Substitutions in an antibody Fv directed at a Halogranum DUF7344 protein

The target is a DUF7344 domain-containing protein from Halogranum, and the sequence used may be one domain of it: MSVEDRGSTFTIATTDDDLDADIPAETASDVFANARRRAVLTCLRDRDSTMEIDELAEAVAAEEFGTSREEVPEDRFERVLVSLHHTHLPKLADASIVSITQTNGVHVTGNAAAFEVLA

The site is mostly helical. It runs from charged Glu74, Asp75, Glu78 and Arg79, past hydrophobic Phe77, Leu81 and Val82, to His85 and His86, and also includes Ile53, Asp54 and the loop residue Val106.

The starting Fv is: VH: QVQLQESGPGLVKPSETLSVTCTVSGGSVEEELVKWGWIRQPPGKGLEWIGSILGSVHTYYNPSLKSRVTISVDTSKNQFSLKLSSVTAADTAVYYCARILLDDEPSDEGRFSRYIDHWGQGTLVTVSS VL: DIQMTQSPSTLSASVGDSVTITCRASQSISYKLAWYQQKPGKAPKLLIYKASTLQSGVPSRFSGSGSGTEFTLTISSLQPDDFATYYCQQSSQRRLTFGQGTKLEIK

Predicted starting complex, target first:
């Protein structure tokens, strides 16, 4: 138990040998303190774990506003998009909870280990 | 003070791609609650919005131009760019870059007022053989 | 899409006059309207936003009013520097839509 060297890591299990999650517990606690960051992971888990940033922002806005995606006001979508791009996705990516690729648009992919945290 | 400066070739042949770049100084192209936009004005005519980009990732295009327009951001150079493909003489215009504020109105439940507080100086692009 | 219609298209006036330019929206835009001034060979310049708020540095002889679908720009005591083209722009939607412009000419 080399706690200082690993830091406080977050163990995420999908099978009996999945003890190697590389998400430190301190980082996971900080990241998941924000409801919008939790909503990102919920939306990614529900949609095959990869989404374009536009789709992700729309889905998060719909969840927060309590409506269908078609009923999300444009201004709510724009606020969510801006905060995802400038704050939340960078923080999730720095923690290795998501990855961001920019081939044919901006795509966000959730780390499978991160989805177990929500469970 | 935010300042915007257009650059690019002033002459483009028909059927080719028009390209203009806007350099932002005194501010960041990644500024929140701002769109970076392109407006054009044919000689002696009015103003036409071409498109905008929000958050360096989300684009809005004039439907009449949508199939021909690409707007992109280069954050490392603090620039954003317009490409307009398959140009004709009708695309001859002064091209302006613009900083579009998403001005929050608290009493209006977060509904934005969208207006331009800074314009570039404009660059004439002529489409001619 | 919201259509913006300006009137008149051209307005002749003398220094010292007061003039009014009208902008009509095809549907309500609340107070979300901007006015721009453009002098020949220059970029447009923001005069007024949110229907009636003057941009910093704009002389107080410029004023805006209106809400819903009908808006006015008033210029009192015209100066030589005010002879220009004026554009309204609806600010309520993601697309920017301009009026066709009003050219203010010296009489």
């Amino acid at each position: 138990m080399s706690v200082e060297d690993r830091g406080s890591t977050f163990t995420i299990a999908t099978t009996d040998d999945d003890l190697d999650a590389d998400i430190p517990a301190e980082t996971a606690s900080d990241v998941f303190a924000n409801a919008r960051r939790r909503a990102v992971l919920t939306c990614l888990r529900d949609r095959d774990s990869t989404m374009e940033i536009d789709e992700l922002a729309e889905a998060v806005a719909a969840e927060e506003f309590g409506t269908s995606r078609e009923e999300v006001p444009e201004d709510r979508f724009e606020r969510v998009l801006v905060s995802l791009h400038h704050t939340h996705l960078p923080k999730l990516a720095d923690a290795s909870i998501v990855s961001i690729t920019q081939t044919n648009g901006v795509h966000v992919t959730g780390n499978a280990a991160a989805f177990e945290v929500l469970a | 003070q935010v300042q915007l400066q257009e650059s690019g070739p002033g002459l483009v042949k028909p059927s080719e791609t028009l390209s203009v770049t806007c350099t932002v100084s005194g501010g960041s192209v990644e500024e929140e609650l701002v769109k970076w936009g392109w407006i054009r004005q044919p000689p002696g005519k009015g103003l036409e919005w071409i498109g905008s980009i929000l958050g360096s990732v989300h684009t809005y295009y004039n439907p009449s131009l949508k199939s021909r327009v690409t707007i992109s951001v280069d954050t490392s150079k603090n620039q954003f760019s317009l490409k307009l493909s398959s140009v004709t003489a009708a695309d001859t215009a002064v091209y302006y870059c613009a900083r579009i504020l998403l001005d929050d109105e608290p009493s209006d439940e977060g509904r934005f007022s969208r207006y331009i507080d800074h314009w570039g100086q404009g660059t004439l692009v002529t489409v001619s053989s | 899409d919201i259509q913006m219609t300006q009137s008149p298209s051209t307005l002749s006036a003398s220094v010292g006059d007061s003039v009014t330019i009208t902008c009509r929206a095809s549907q309500s835009i609340s107070y979300k309207l901007a006015w721009y001034q453009q002098k020949p060979g220059k970029a447009p310049k923001l005069l007024i936003y949110k229907a009636s708020t003057l941009q910093s540095g704009v002389p107080s002889r410029f004023s805006g009013s209106g809400s819903g679908t009908e808006f006015t720009l008033t210029i009192s005591s015209l100066q030589p520097d005010d002879f220009a083209t004026y554009y309204c722009q609806q600010s309520s939607q993601r697309r920017l839509t301009f009026g066709q412009g009003t050219k203010l000419e010296i009489k």

Binder residues are marked HC (heavy chain) or LC (light chain) and numbered sequentially along each chain; unmarked residues belong to the target. All structures and effects on binding described here come from computation, not experiment. Each design is built on and compared with the reference, the best design so far, initially the starting Fv.

HC L33R + L54Y + D104E is predicted to bind far more weakly. In the reference, HC Leu33 grazes Val82, HC Leu54 in CDR-H2 rests against Glu78, Leu81 and Val82, and HC Asp104 in CDR-H3 forms a salt bridge with Arg79. The design cannot be placed reliably, so its contacts are unknown, but a charge and a hydroxyl may be unwelcome beside the hydrophobic patch.

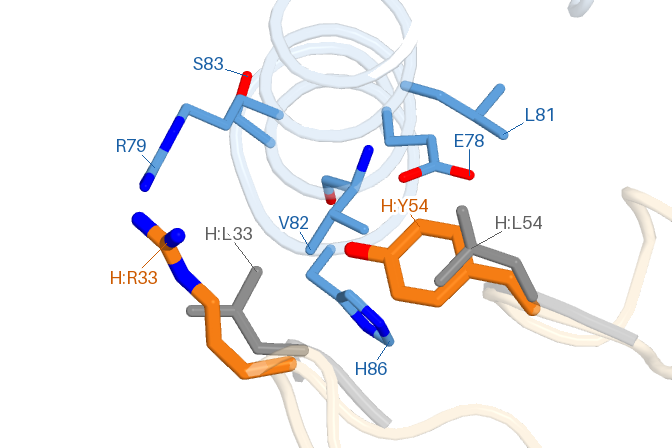
HC L54Y and L33R are overlaid on the reference pose near Glu78, Leu81 and Val82, with old side chains gray, new ones orange and target residues blue. In every panel, a dashed line is a polar contact in that particular model; the discussion ignores those that don't recur across predictions.

With HC E30D + L54W + S56V, predicted binding is much weaker, and no dependable pose emerges. HC Glu30 in CDR-H1 originally makes a backbone hydrogen bond with His86, while HC Ser56 lies at the edge of His85. Tryptophan may be too bulky to replace HC Leu54, although the substitutions cannot be separated.

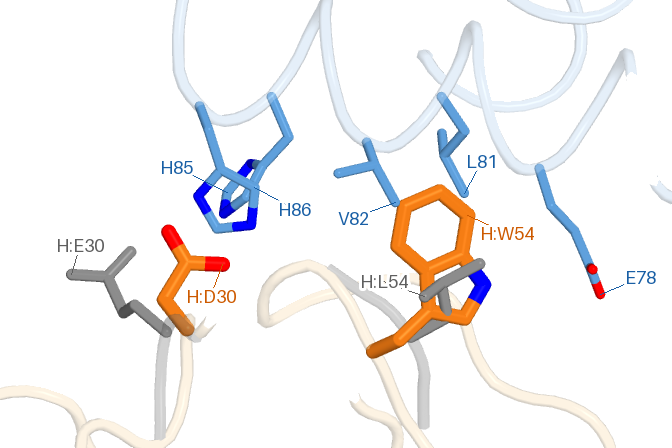
HC L54W and E30D are overlaid on the reference pose beside Leu81, Val82, His85 and His86.

HC E30I + D104S + F112L is expected to reduce affinity sharply. Its placement is uncertain, but serine cannot maintain the salt bridge to Arg79. Leucine also offers less surface than HC Phe112, which lies against Asp75 and Arg79 and makes a backbone hydrogen bond with Asp75. Arg79 may thus lose both electrostatic and packing support.

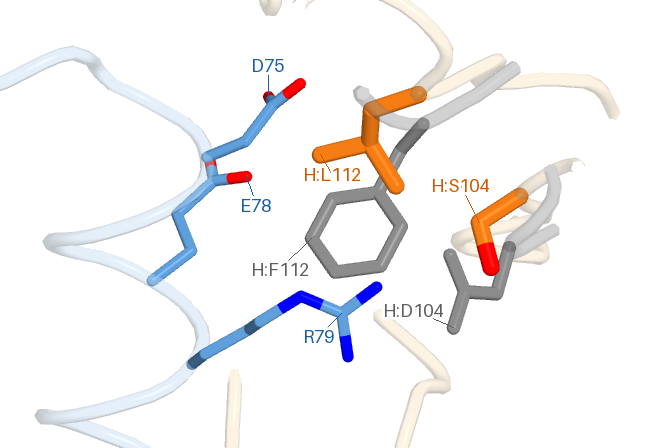
HC F112L and D104S are overlaid on the reference pose near Asp75, Glu78 and Arg79.

HC R114H + LC R94Y leaves predicted binding essentially unchanged, and the reference stays. HC Arg114 bridges to Asp75 and Glu78, whereas histidine only brushes Glu78. In CDR-L3, tyrosine exchanges the salt bridge between LC Arg94 and Glu74 for packing against that residue. These ion pairs appear dispensable, perhaps because solvent competes for the charges or the new packing compensates.

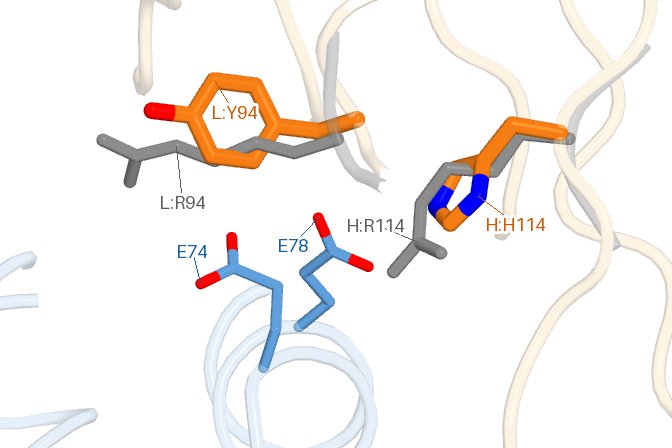
HC R114H and LC R94Y appear beside Glu74 and Glu78, with the reference overlaid on the new pose.

For HC E30P + L54Y + D104N, predicted binding is far weaker, with no trustworthy pose. Proline could distort the backbone near His86, asparagine lacks the charge that pairs with Arg79, and tyrosine again brings a hydroxyl toward Leu81 and Val82. Any of these could contribute.

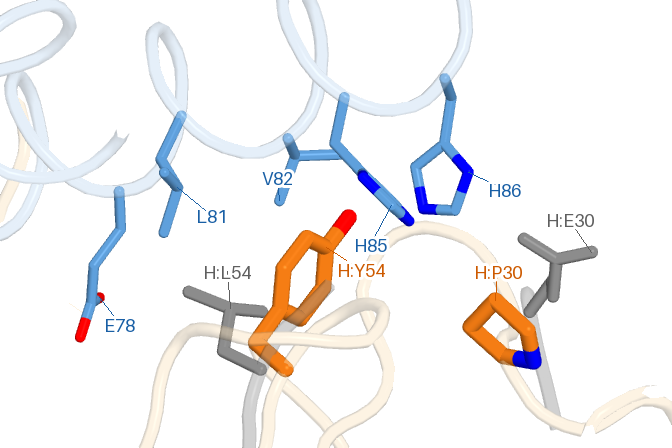
HC L54Y and E30P are overlaid on the reference pose near Leu81, Val82, His85 and His86.

HC G55Y + Y60R + L102Y is predicted to bind much more weakly. In the reference, HC Gly55 makes a backbone hydrogen bond with His85, HC Tyr60 hydrogen-bonds to Glu74 and Glu78, and HC Leu102 just reaches Glu78. The new complex is too uncertain to interpret, though the added rings may crowd the helix.

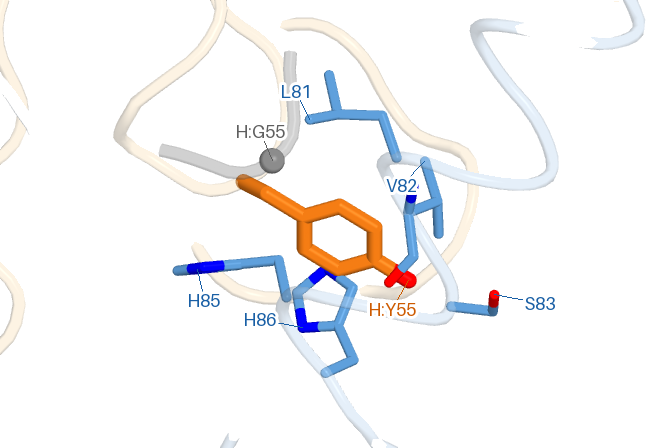
HC G55Y is overlaid on the reference pose beside Leu81, Val82, His85 and His86.

HC D104W + LC R94F is expected to reduce affinity. Tryptophan gives up the Arg79 salt bridge and finds no lasting contact, while phenylalanine lies against Glu74. The pose shifts: HC Val57 gains packing with His85 and HC Tyr60 with Glu78, but HC Glu32 leaves Val82, and HC Leu54 leaves Glu78 and Val82. Since an aromatic residue at LC 94 was tolerated earlier, HC D104W is the likelier cause.

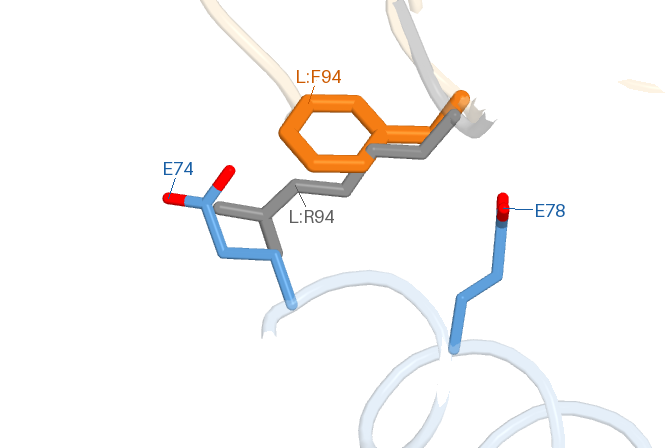
LC R94F appears beside Glu74 and Glu78, with the reference overlaid on the new pose.

HC G55L + R111K is predicted to bind more tightly and becomes the reference. In place of glycine's backbone hydrogen bond, leucine spreads across Leu81, Val82 and His85. HC Glu30 gains a hydrogen bond to His85, although HC Leu54 loses Val82. HC Lys111, like the arginine before it, makes only glancing contact, so the added hydrophobic burial is the more plausible explanation.

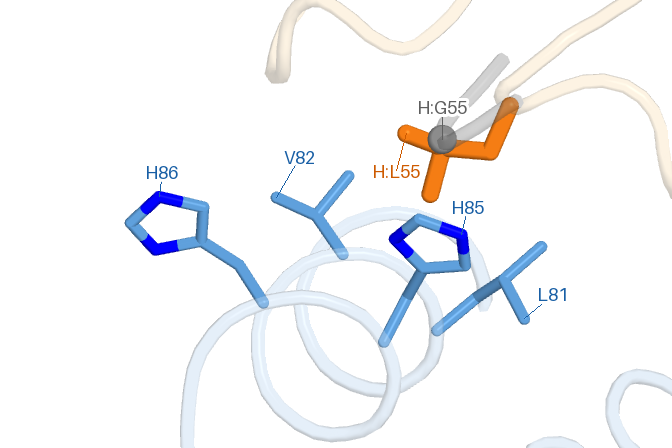
HC G55L is shown with Leu81, Val82, His85 and His86.

With HC L55Y + V57I + D104E, predicted binding is far weaker. Tyrosine retains Val82 and His85 but loses Leu81. Isoleucine keeps Ile53 and reaches His85, giving up the contacts of HC Val57 with Leu81 and Val106. Glutamate preserves the Arg79 salt bridge. Some packing appears elsewhere, but the bond between HC Glu30 and His85 disappears. The larger side chains seem to fit poorly around Leu81.

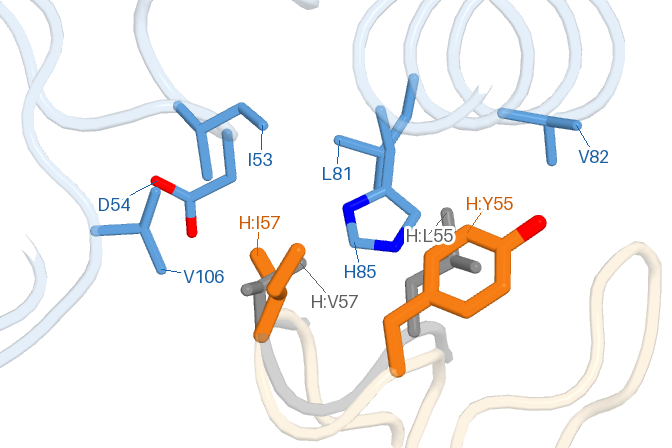
HC V57I and L55Y are shown with Ile53, Leu81, Val82, His85 and Val106.

HC L54W + G110K is expected to reduce affinity greatly, and no reliable complex is obtained. Tryptophan may again overfill the space by Glu78 and Leu81. Alternatively, replacing HC Gly110, which skirts Asp75 and Arg79, could strain CDR-H3 or bring a positive charge too near Arg79.

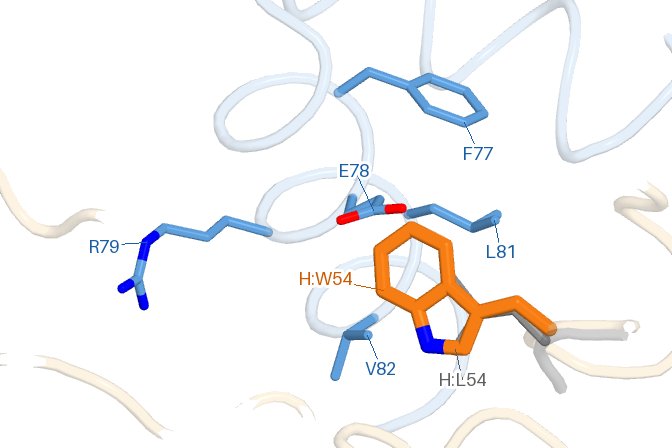
HC L54W is overlaid on the reference pose among Phe77, Glu78, Leu81 and Val82.

For HC L33Y + L54F + LC R94H, predicted binding is stronger, and all three substitutions enter the reference. HC Tyr33 lies against Arg79 and Val82, where leucine only grazed Val82. HC Phe54 keeps Glu78 and Leu81 and recovers Val82. LC His94 forfeits the Glu74 salt bridge, and HC Glu30 its bond to His85, while HC Tyr60 gains packing with Glu74. Better coverage of Val82 probably outweighs the losses, and phenylalanine may suit HC 54 because it lacks tyrosine's hydroxyl and tryptophan's bulk.

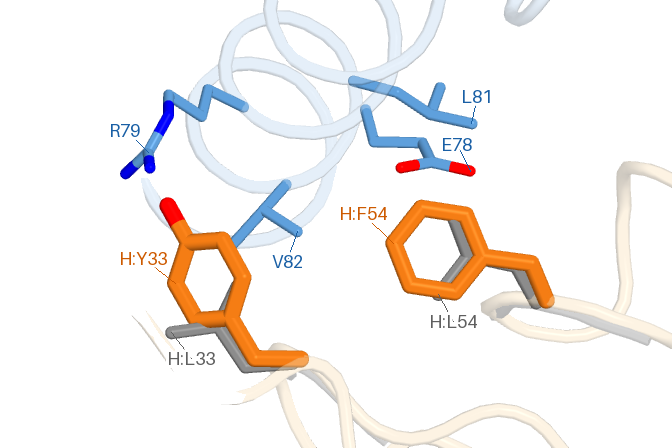
HC L54F and L33Y are shown with Glu78, Arg79, Leu81 and Val82.

HC E32A + LC Q93S is expected to enhance affinity and is carried forward as the reference. Alanine loosens the contact HC Glu32 made with Val82 and His86, and neither residue at LC 93 engages the target steadily. However, HC Glu30 regains its hydrogen bond to His85, and HC Leu55 adds a backbone bond to the same residue. Removing a carboxylate beside Val82 may let the loops settle more favorably.

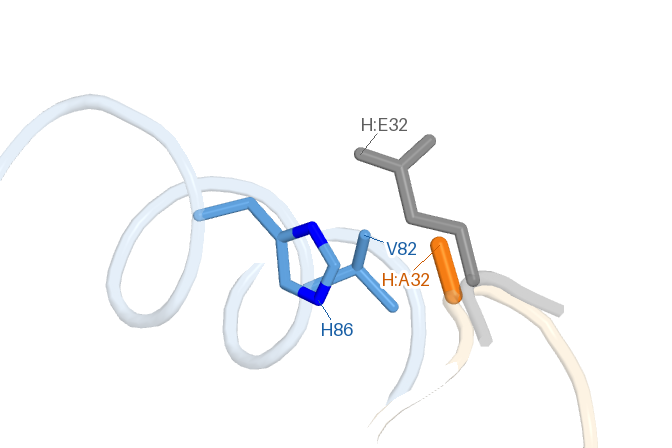
HC E32A is shown with Val82 and His86.

HC K35L + F54L is predicted to bind more weakly. HC Lys35 lies along Glu78 and forms a salt bridge with it, whereas leucine makes no stable contact. Restoring HC Leu54 sacrifices its position's contact with Val82. Hydrogen bonds from HC Leu55 to His85 and HC Tyr60 to Glu74 also vanish, though LC His94 gains one to Glu74. Lost charge pairing and lost packing may both matter.

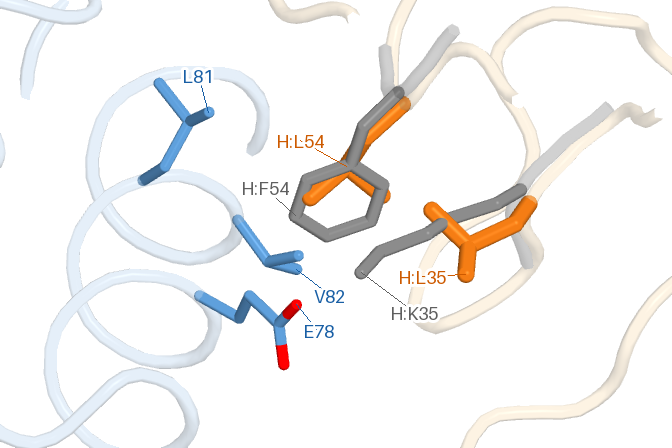
HC F54L and K35L are shown with Glu78, Leu81 and Val82.

With HC L55G + G110Y + F112Q, predicted binding is much weaker and the pose is indeterminate. The substitutions remove the leucine covering Leu81, Val82 and His85, the ring against Asp75 and Arg79, and a glycine that now makes a backbone hydrogen bond with Arg79. Because HC Gly55 was tolerated in the starting Fv, the CDR-H3 substitutions probably contribute.

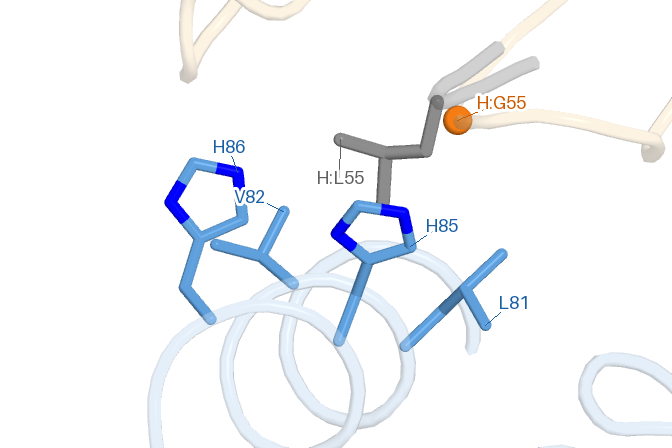
HC L55G is overlaid on the reference pose near Leu81, Val82, His85 and His86.

The best design carries HC E32A + L33Y + L54F + G55L + R111K + LC Q93S + R94H. It is predicted to bind far more tightly than the starting Fv, with a confidently modelled interface: VH: QVQLQESGPGLVKPSETLSVTCTVSGGSVEEAYVKWGWIRQPPGKGLEWIGSIFLSVHTYYNPSLKSRVTISVDTSKNQFSLKLSSVTAADTAVYYCARILLDDEPSDEGKFSRYIDHWGQGTLVTVSS VL: DIQMTQSPSTLSASVGDSVTITCRASQSISYKLAWYQQKPGKAPKLLIYKASTLQSGVPSRFSGSGSGTEFTLTISSLQPDDFATYYCQQSSSHRLTFGQGTKLEIK

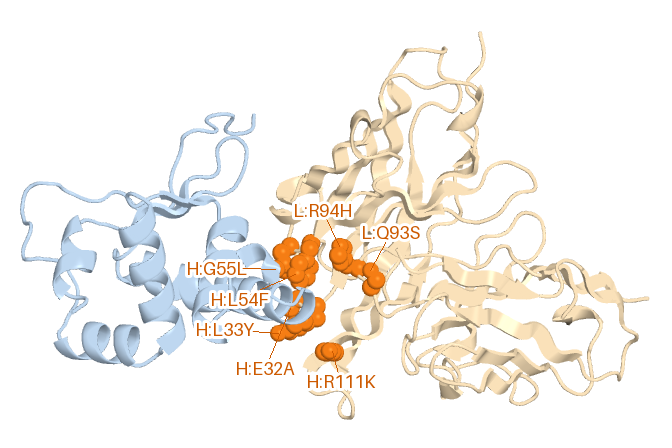
The final complex shows the target in pale blue, the binder in pale orange and the side chains that differ from the start as orange spheres.

Although no substitution was tested alone, the predictions favor close hydrophobic coverage of Leu81 and Val82, supplied by HC Tyr33, Phe54 and Leu55, with HC Val57 extending to Ile53 and Val106 and a small residue at HC 32. Around this center they favor retaining HC Lys35 opposite Glu78, HC Asp104, Gly110 and Phe112 around Arg79, HC Glu30 at the histidines, and HC Tyr60 bonded to Glu74 and Glu78. The arginines at LC 94 and HC 114 appear replaceable. Tyrosine or tryptophan at HC 54, tyrosine at HC 55, and replacements of HC Glu30, Asp104, Gly110 or Phe112 occur only in designs with weaker predicted binding and are best avoided.